Biochemist: The target is a TIGR02450 family Trp-rich protein from Pseudomonas: MNRINPSKLLLSKWTAAQPQNREKHFLVTELFRDEEGTVLDVELQAVLTKRSERLDWQTLKNSDTWILGWK

The starting binder is a nanobody, numbered sequentially along its chain: QVQLVESGGGLVQAGGSLRLSCAASGRFNSSMPMGWYRQAPGKQRELVAAIDGSGSTLYGDFVKGRFTISRGNAKNTVYLQMNSLSVEDTAVYYCAAISSFHALDTMLNPNAIFYWGQGTQVTVSS

Co-folded model of the target and the binder:
Amino acid sequence: MNRINPSKLLLSKWTAAQPQNREKHFLVTELFRDEEGTVLDVELQAVLTKRSERLDWQTLKNSDTWILGWK
Amino acid sequence: QVQLVESGGGLVQAGGSLRLSCAASGRFNSSMPMGWYRQAPGKQRELVAAIDGSGSTLYGDFVKGRFTISRGNAKNTVYLQMNSLSVEDTAVYYCAAISSFHALDTMLNPNAIFYWGQGTQVTVSS
Repeated sequence: MNRINPSKLLLSKWTAAQPQNREKHFLVTELFRDEEGTVLDVELQAVLTKRSERLDWQTLKNSDTWILGWK
Repeated sequence: QVQLVESGGGLVQAGGSLRLSCAASGRFNSSMPMGWYRQAPGKQRELVAAIDGSGSTLYGDFVKGRFTISRGNAKNTVYLQMNSLSVEDTAVYYCAAISSFHALDTMLNPNAIFYWGQGTQVTVSS
């Protein structure tokens, strides 16, 4: 499991462990919070294509699919 | 968040057919790979079938041409047509999805699944 403080996710760098479509390296471009300030989701952007997807932040804990940093 | 809701399960006689549906809602991306897992009592979850946004498919070895996965025109719904059912197909069937950033064969690893449905029971009687 990747160790994450979700409040520190903004601008963090990530690698898809099983990439496709030349989309290997990613940047967290936005955090989404509930009304109490709890982080729920991130906007994750592929660096090469600029394609973005909103994901539950906790999916990044899965080290089988996500690697911290640009590897 | 993405919600996955299964339907179409039930009781069927051996040799019969069922069609399962899974509807995705919420912040669903139509390019997300989706599919079906199953779990029989005392067994591990195993991939039944998966389909990605381009229409490429995967099937578990036990399917042997009996099941077909398809995607609805709006791409937020996937179907599993299950033919020639046998008692060994009795299980809870779960809809599953992963991010559109991951290759379809990522669906083979149950630990890689981002979203799960609640499951629908399929029971095949002899």

Where do they meet?

Structural biologist: Mainly along the target's strands and neighbouring loops. In the binder's CDR3, Phe101 lies against a patch including target Phe26, Leu44 and Trp66, while Ser100 hydrogen-bonds to target Arg51 and Glu53. All structures and binding changes here are computed predictions, not observations.

Biochemist: How do Ser99→Gly and Ala112→Leu in CDR3 affect the favourability of binding?

Structural biologist: It is predicted to fall sharply. Both original residues only graze the target, and the variant has no reliable pose, so contacts cannot explain the loss.

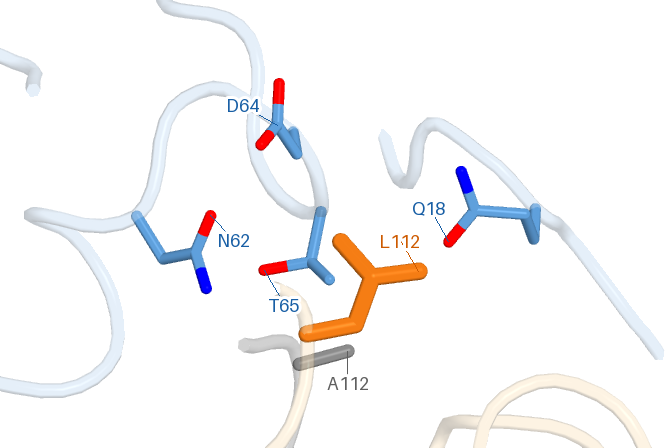
Ala112→Leu near target Asn62 and Thr65, with the old side chain gray, the new one orange and target residues blue. In every panel, a dashed line is a polar contact in that particular model; the text goes by what most predictions agree on, which may be fewer bonds.

Biochemist: Is binding impaired by Ser100→Asn with Ala103→Leu?

Structural biologist: Yes, severely, in the prediction. No convincing pose emerges. Serine's bonds to target Arg51 and Glu53 may be disrupted, or leucine may crowd target Gln20, which alanine only brushes.

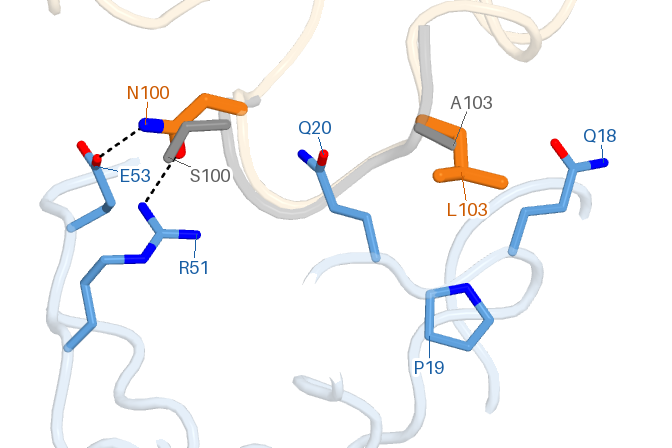
Ser100→Asn and Ala103→Leu near target Gln20, Arg51 and Glu53.

Biochemist: Explain briefly how Ser31→Lys and His102→Leu change binding.

Structural biologist: They greatly boost predicted binding, and this becomes the running best. Leu102 gives up histidine's hydrogen bond to the target Thr65 backbone but still rests against target Thr65 and Trp66, which may suit a nonpolar neighbour. In CDR1, Lys31 approaches the like-charged target Arg51, where serine had no lasting contact. Binder Asn29 and Ser99 gain bonds to target Glu53. Neither replacement can be credited alone.

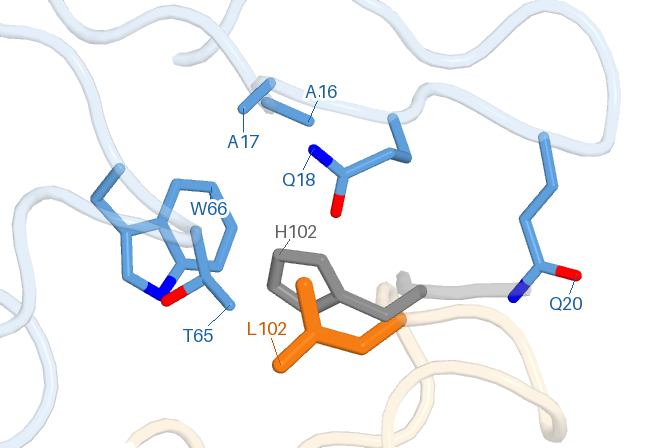
His102→Leu near target Gln20, Thr65 and Trp66.

Biochemist: What happens to favourability with Phe101→Leu and Phe114→Tyr, both in CDR3?

Structural biologist: The computed value drops steeply. Leu101 keeps the hydrophobic patch but loses target Glu23, Arg51 and Ser52, and Tyr114 loses target Asp56. Leucine probably cannot cover the surface that the flat ring does.

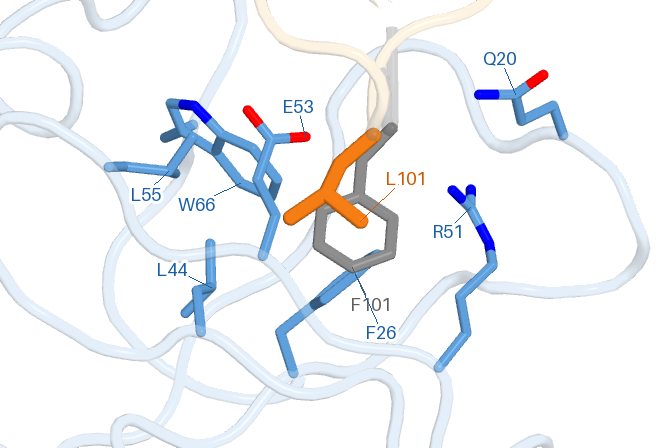
Phe101→Leu near target Phe26, Leu44 and Trp66.

Biochemist: Do Asn109→His and Phe114→Tyr impair binding?

Structural biologist: No, it is predicted to be preserved. CDR3 position 109 loses its hydrogen bond to target Asp64, while Tyr114 keeps the ring's packing and adds a bond to target Gln58. These may offset each other. The running best stands.

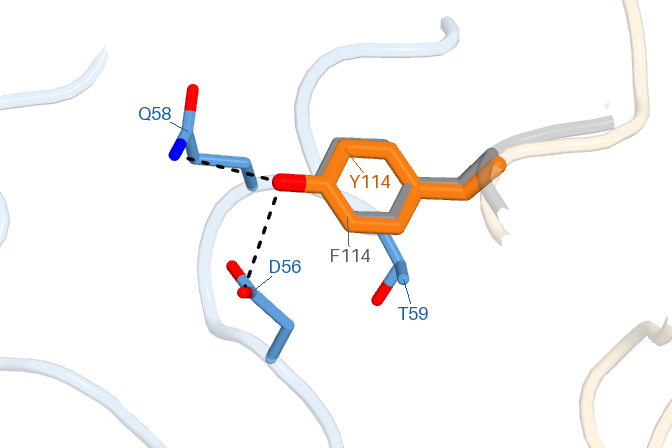
Phe114→Tyr near target Asp56, Gln58 and Thr59.

Biochemist: How do Arg27→Trp and Leu102→Thr change binding?

Structural biologist: They leave modelled binding about as it is, and neither is kept. In CDR1, Trp27 lies against target Arg54 without arginine's charge repulsion, while Thr102 only skims target Thr65 and Trp66. That relief may balance the lost packing.

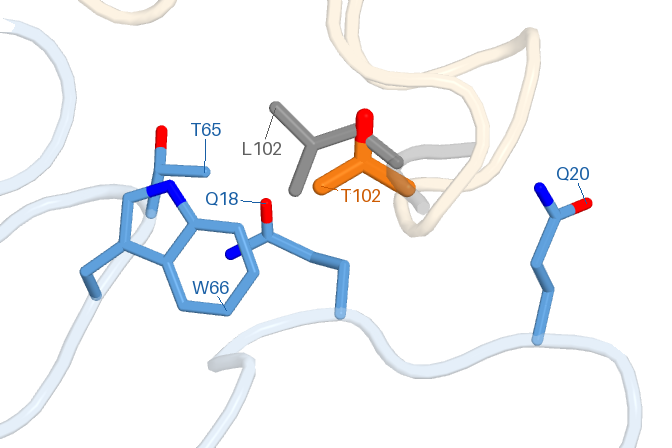
Leu102→Thr near target Gln20, Thr65 and Trp66.

Biochemist: How does favourability respond to Leu58→Lys and Ala103→Gly?

Structural biologist: It goes up in the prediction, so both join the running best. Binder position 58, in CDR2, has no stable target contact either way, and Gly103, like alanine, just grazes target Gln20. Binder Gln1 gains a bond to target Asp41, while backbone bonds to target Gln20 disappear. The contacts don't clearly explain the gain.

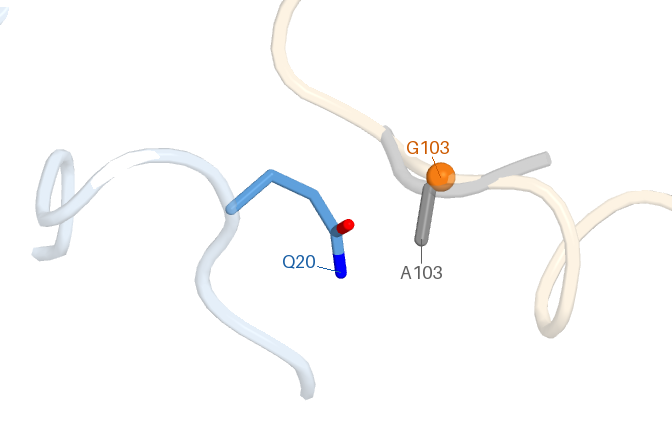
Ala103→Gly near target Gln20.

Biochemist: Is binding weakened by Ser99→Tyr and Phe101→Met?

Structural biologist: Yes, the expected loss is large. Tyr99 reaches the target Asp56 backbone but loses serine's bond to target Glu53. Met101 lacks the ring's contacts with target Glu23, Leu44 and Trp66, suggesting a poorly covered hydrophobic patch.

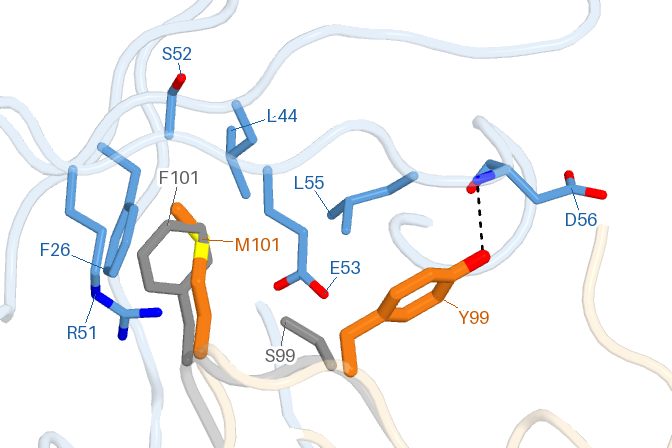
Ser99→Tyr and Phe101→Met near target Phe26, Glu53 and Leu55.

Biochemist: What do Ser100→Lys and Tyr115→Pro do to binding?

Structural biologist: Predicted binding stays about level, and the running best is unchanged. Lys100 trades serine's side-chain bonds for packing against target Glu53 and a bond to the target Ser52 backbone, though it nears the positive target Arg51. Pro115, at the end of CDR3, loses tyrosine's contacts with target Asp56 and Thr59, so these may be dispensable.

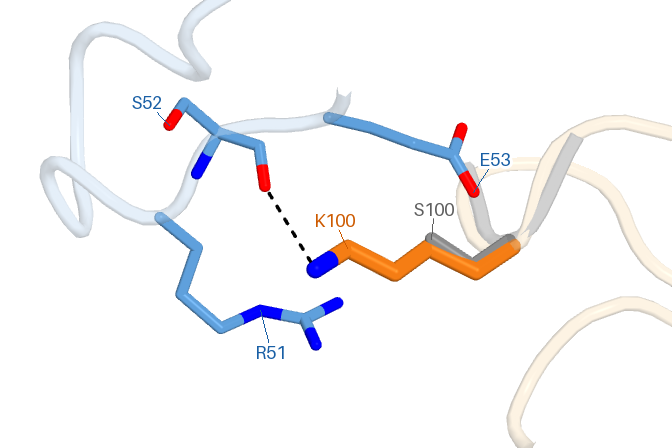
Ser100→Lys near target Arg51, Ser52 and Glu53.

Biochemist: How is favourability affected by Asn29→Ser with Phe101→Leu?

Structural biologist: It falls a long way in the model. Ser29, in CDR1, loses asparagine's bond to target Glu53, and Leu101 again covers less than phenylalanine. Binder Ser99 also lets go of target Glu53 and Leu55, so polar and nonpolar contacts both seem to suffer.

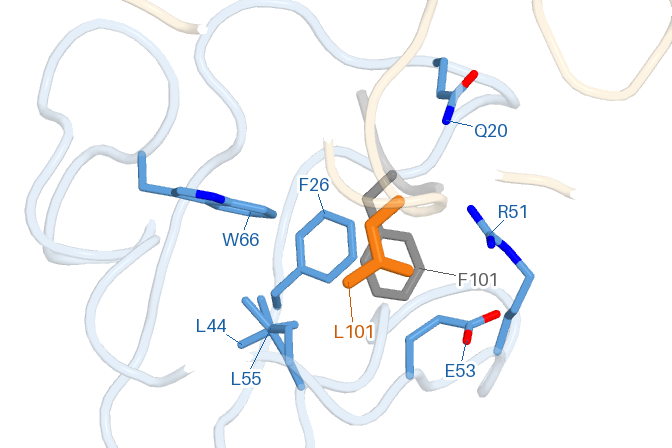
Phe101→Leu near target Phe26, Glu53 and Trp66.

Biochemist: Is binding impaired by Asn111→Asp and Tyr115→Phe?

Structural biologist: Yes, it is predicted to weaken. CDR3 position 111 loses its backbone bond to target Asn62, and Phe115 loses tyrosine's hold on target Asp56 and Thr59. Since a variant with Pro115 is tolerated, the new aspartate is a plausible cause, though unproven.

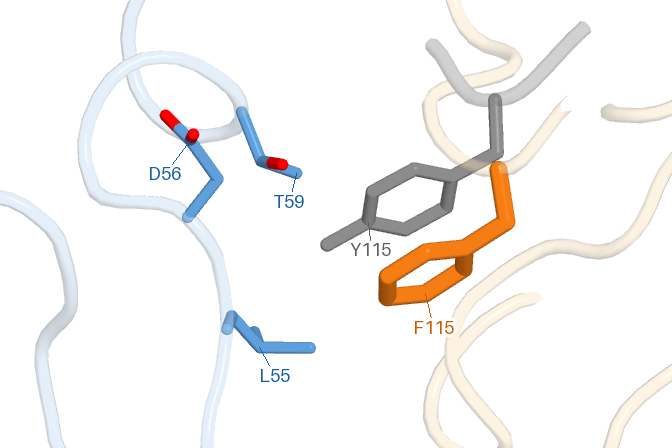
Tyr115→Phe near target Asp56 and Thr59.

Biochemist: Describe the effect of Ser99→Phe with Ser100→His.

Structural biologist: They badly erode computed binding, leaving no dependable pose. Both serines hydrogen-bond to target Glu53, and bulky rings may not fit so close to that strand.

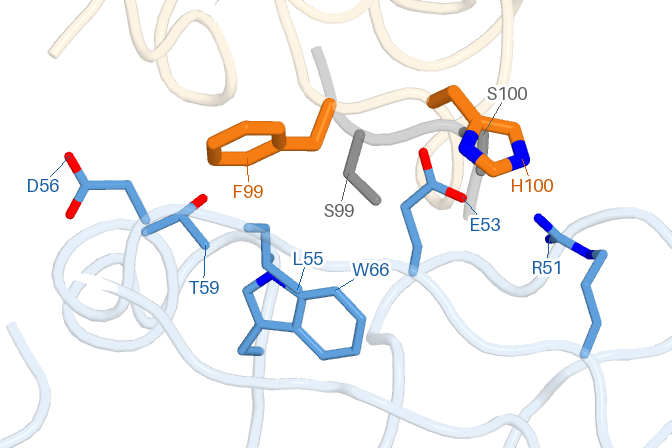
Ser99→Phe and Ser100→His near target Arg51, Glu53 and Leu55.

Biochemist: Which way does favourability move with Ser99→Thr and Ser100→Arg?

Structural biologist: Sharply down, by prediction. Arg100 forms a salt bridge with target Glu53 but sits near the like-charged target Arg51. Thr99 loses serine's bond to target Glu53 and its packing against target Leu55, hinting that even an extra methyl group is awkward there.

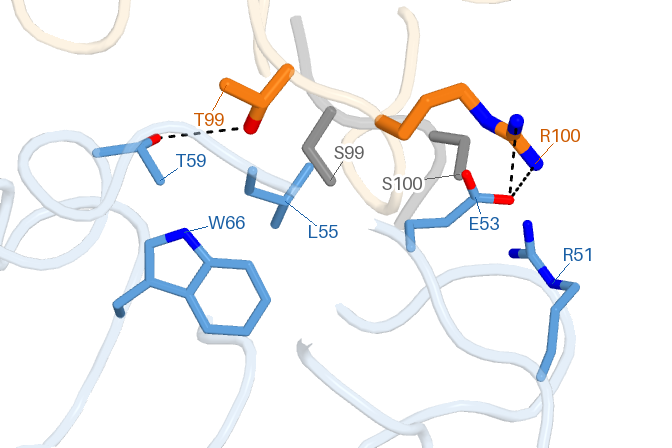
Ser99→Thr and Ser100→Arg near target Arg51, Glu53 and Leu55.

Biochemist: Do Pro33→Ile and Ser100→Gly impair binding?

Structural biologist: Not at all; predicted binding is enhanced, and both enter the running best. CDR1 position 33 makes no persistent target contact before or after. Gly100 retains only the backbone bond to target Glu53, but binder Lys31 now lies against that glutamate and bonds to the target Ser52 backbone. Either replacement might let CDR1 settle closer.

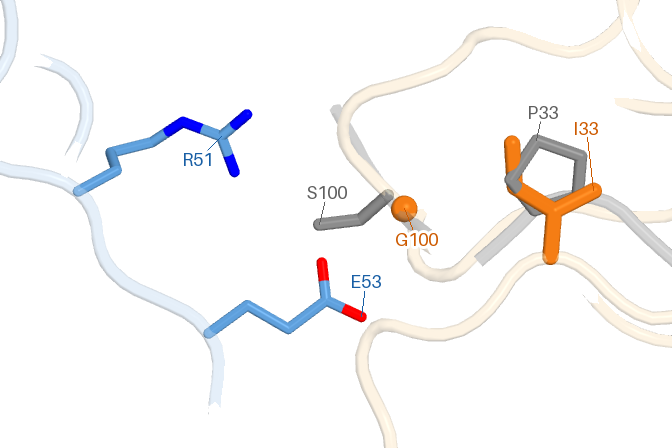
Pro33→Ile and Ser100→Gly, shown with target Arg51 and Glu53.

Biochemist: How do Ser99→Asn and Leu102→Trp alter binding?

Structural biologist: They strongly erode it in the model. Trp102 adds contact with target Ala16, but Asn99 loses serine's bond to target Glu53 and its packing against target Leu55. Binder Lys31 also slips off that glutamate. The larger side chain at 102 apparently cannot compensate.

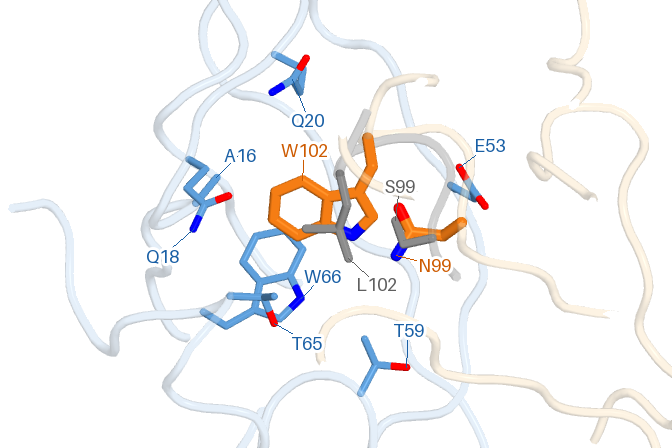
Ser99→Asn and Leu102→Trp near target Ala16, Glu53 and Trp66.

Biochemist: How do Thr106→His and Phe114→Tyr affect favourability?

Structural biologist: It is expected to drop greatly. In CDR3, Thr106 only brushes target Thr65, whereas histidine packs against and bonds to target Gln18. Tyr114 keeps phenylalanine's partners. These contacts don't account for the loss.

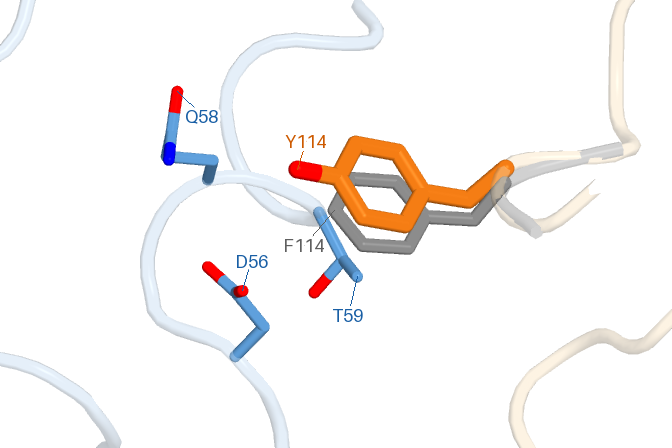
Phe114→Tyr near target Asp56, Gln58 and Thr59.

Biochemist: Is binding impaired by Phe101→Trp with Leu102→Ser?

Structural biologist: Yes, heavily, according to the prediction, and no trustworthy pose remains. Tryptophan may be too large for phenylalanine's place among target Phe26, Leu44 and Ala46, while serine offers target Trp66 little nonpolar surface.

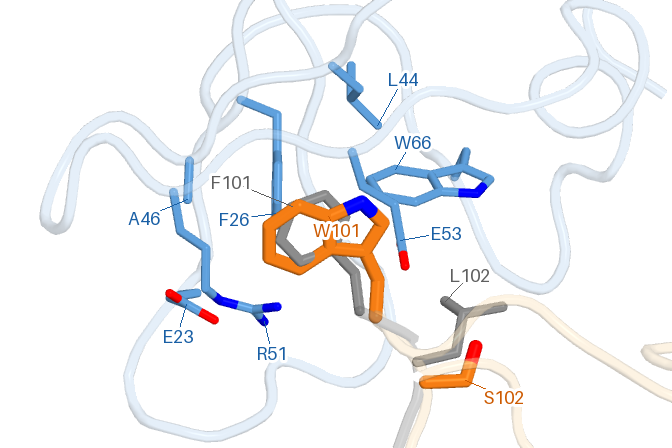
Phe101→Trp and Leu102→Ser near target Phe26, Leu44 and Trp66.

Biochemist: Explain what Leu102→Asn and Phe114→Met do.

Structural biologist: They greatly reduce predicted binding. Asn102 hardly reaches target Thr65 and Trp66, Met114 exchanges target Gln58 for Leu55, and binder Lys31 loses its strand contacts. Threonine at 102 also packs poorly yet is tolerated, so that loss alone may not explain this one.

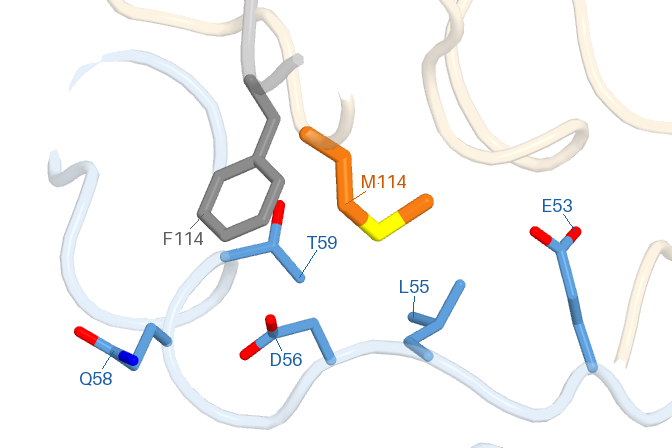
Phe114→Met near target Leu55, Asp56 and Thr59.

Biochemist: What happens to favourability with Asn29→Phe and Lys31→Arg?

Structural biologist: It goes down in the model. Phe29 loses asparagine's bonds to target Glu53 and the target Arg54 backbone. Arg31 loses lysine's contacts with target Ser52 and Glu53 and sits near the positive target Arg51. CDR1 seems to lose its polar fit to the strand.

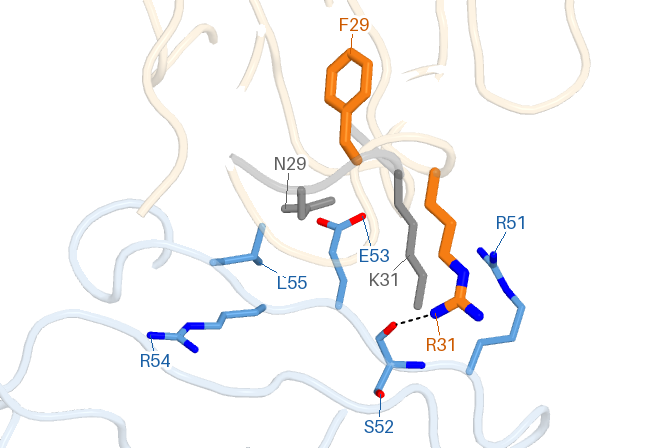
Asn29→Phe and Lys31→Arg near target Arg51, Glu53 and Arg54.

Biochemist: Which design comes out best overall?

Structural biologist: The one carrying Ser31→Lys, Pro33→Ile, Leu58→Lys, Ser100→Gly, His102→Leu and Ala103→Gly: QVQLVESGGGLVQAGGSLRLSCAASGRFNSKMIMGWYRQAPGKQRELVAAIDGSGSTKYGDFVKGRFTISRGNAKNTVYLQMNSLSVEDTAVYYCAAISGFLGLDTMLNPNAIFYWGQGTQVTVSS

It is predicted to bind far better than the starting design, with a confidently modelled interface.

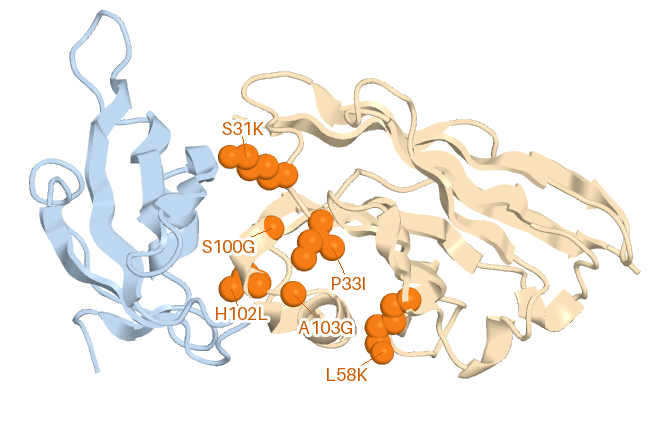
The final complex, with the target pale blue, the binder pale orange and side chains that differ from the start as orange spheres.

Biochemist: So what does this target want from a binder?

Structural biologist: The predictions favour Phe101 on the patch around target Phe26, Leu44 and Trp66, and a small, hydrogen-bonding Ser99 beside target Glu53. Binder Asn29, Lys31 and the Gly100 backbone gather around that same glutamate. On the flanks, they favour nonpolar Leu102 against target Thr65 and Trp66, and Phe114 against target Asp56, Gln58 and Thr59. Glycines at binder positions 100 and 103 both accompany gains.

Replacements come in pairs, so individual preferences remain inferences. Still, every variant that alters Ser99 or Phe101 has far weaker predicted binding, which argues against changing either. The predictions also caution against stripping CDR1 of its hydrogen bonds, or adding bulk merely to gain a contact.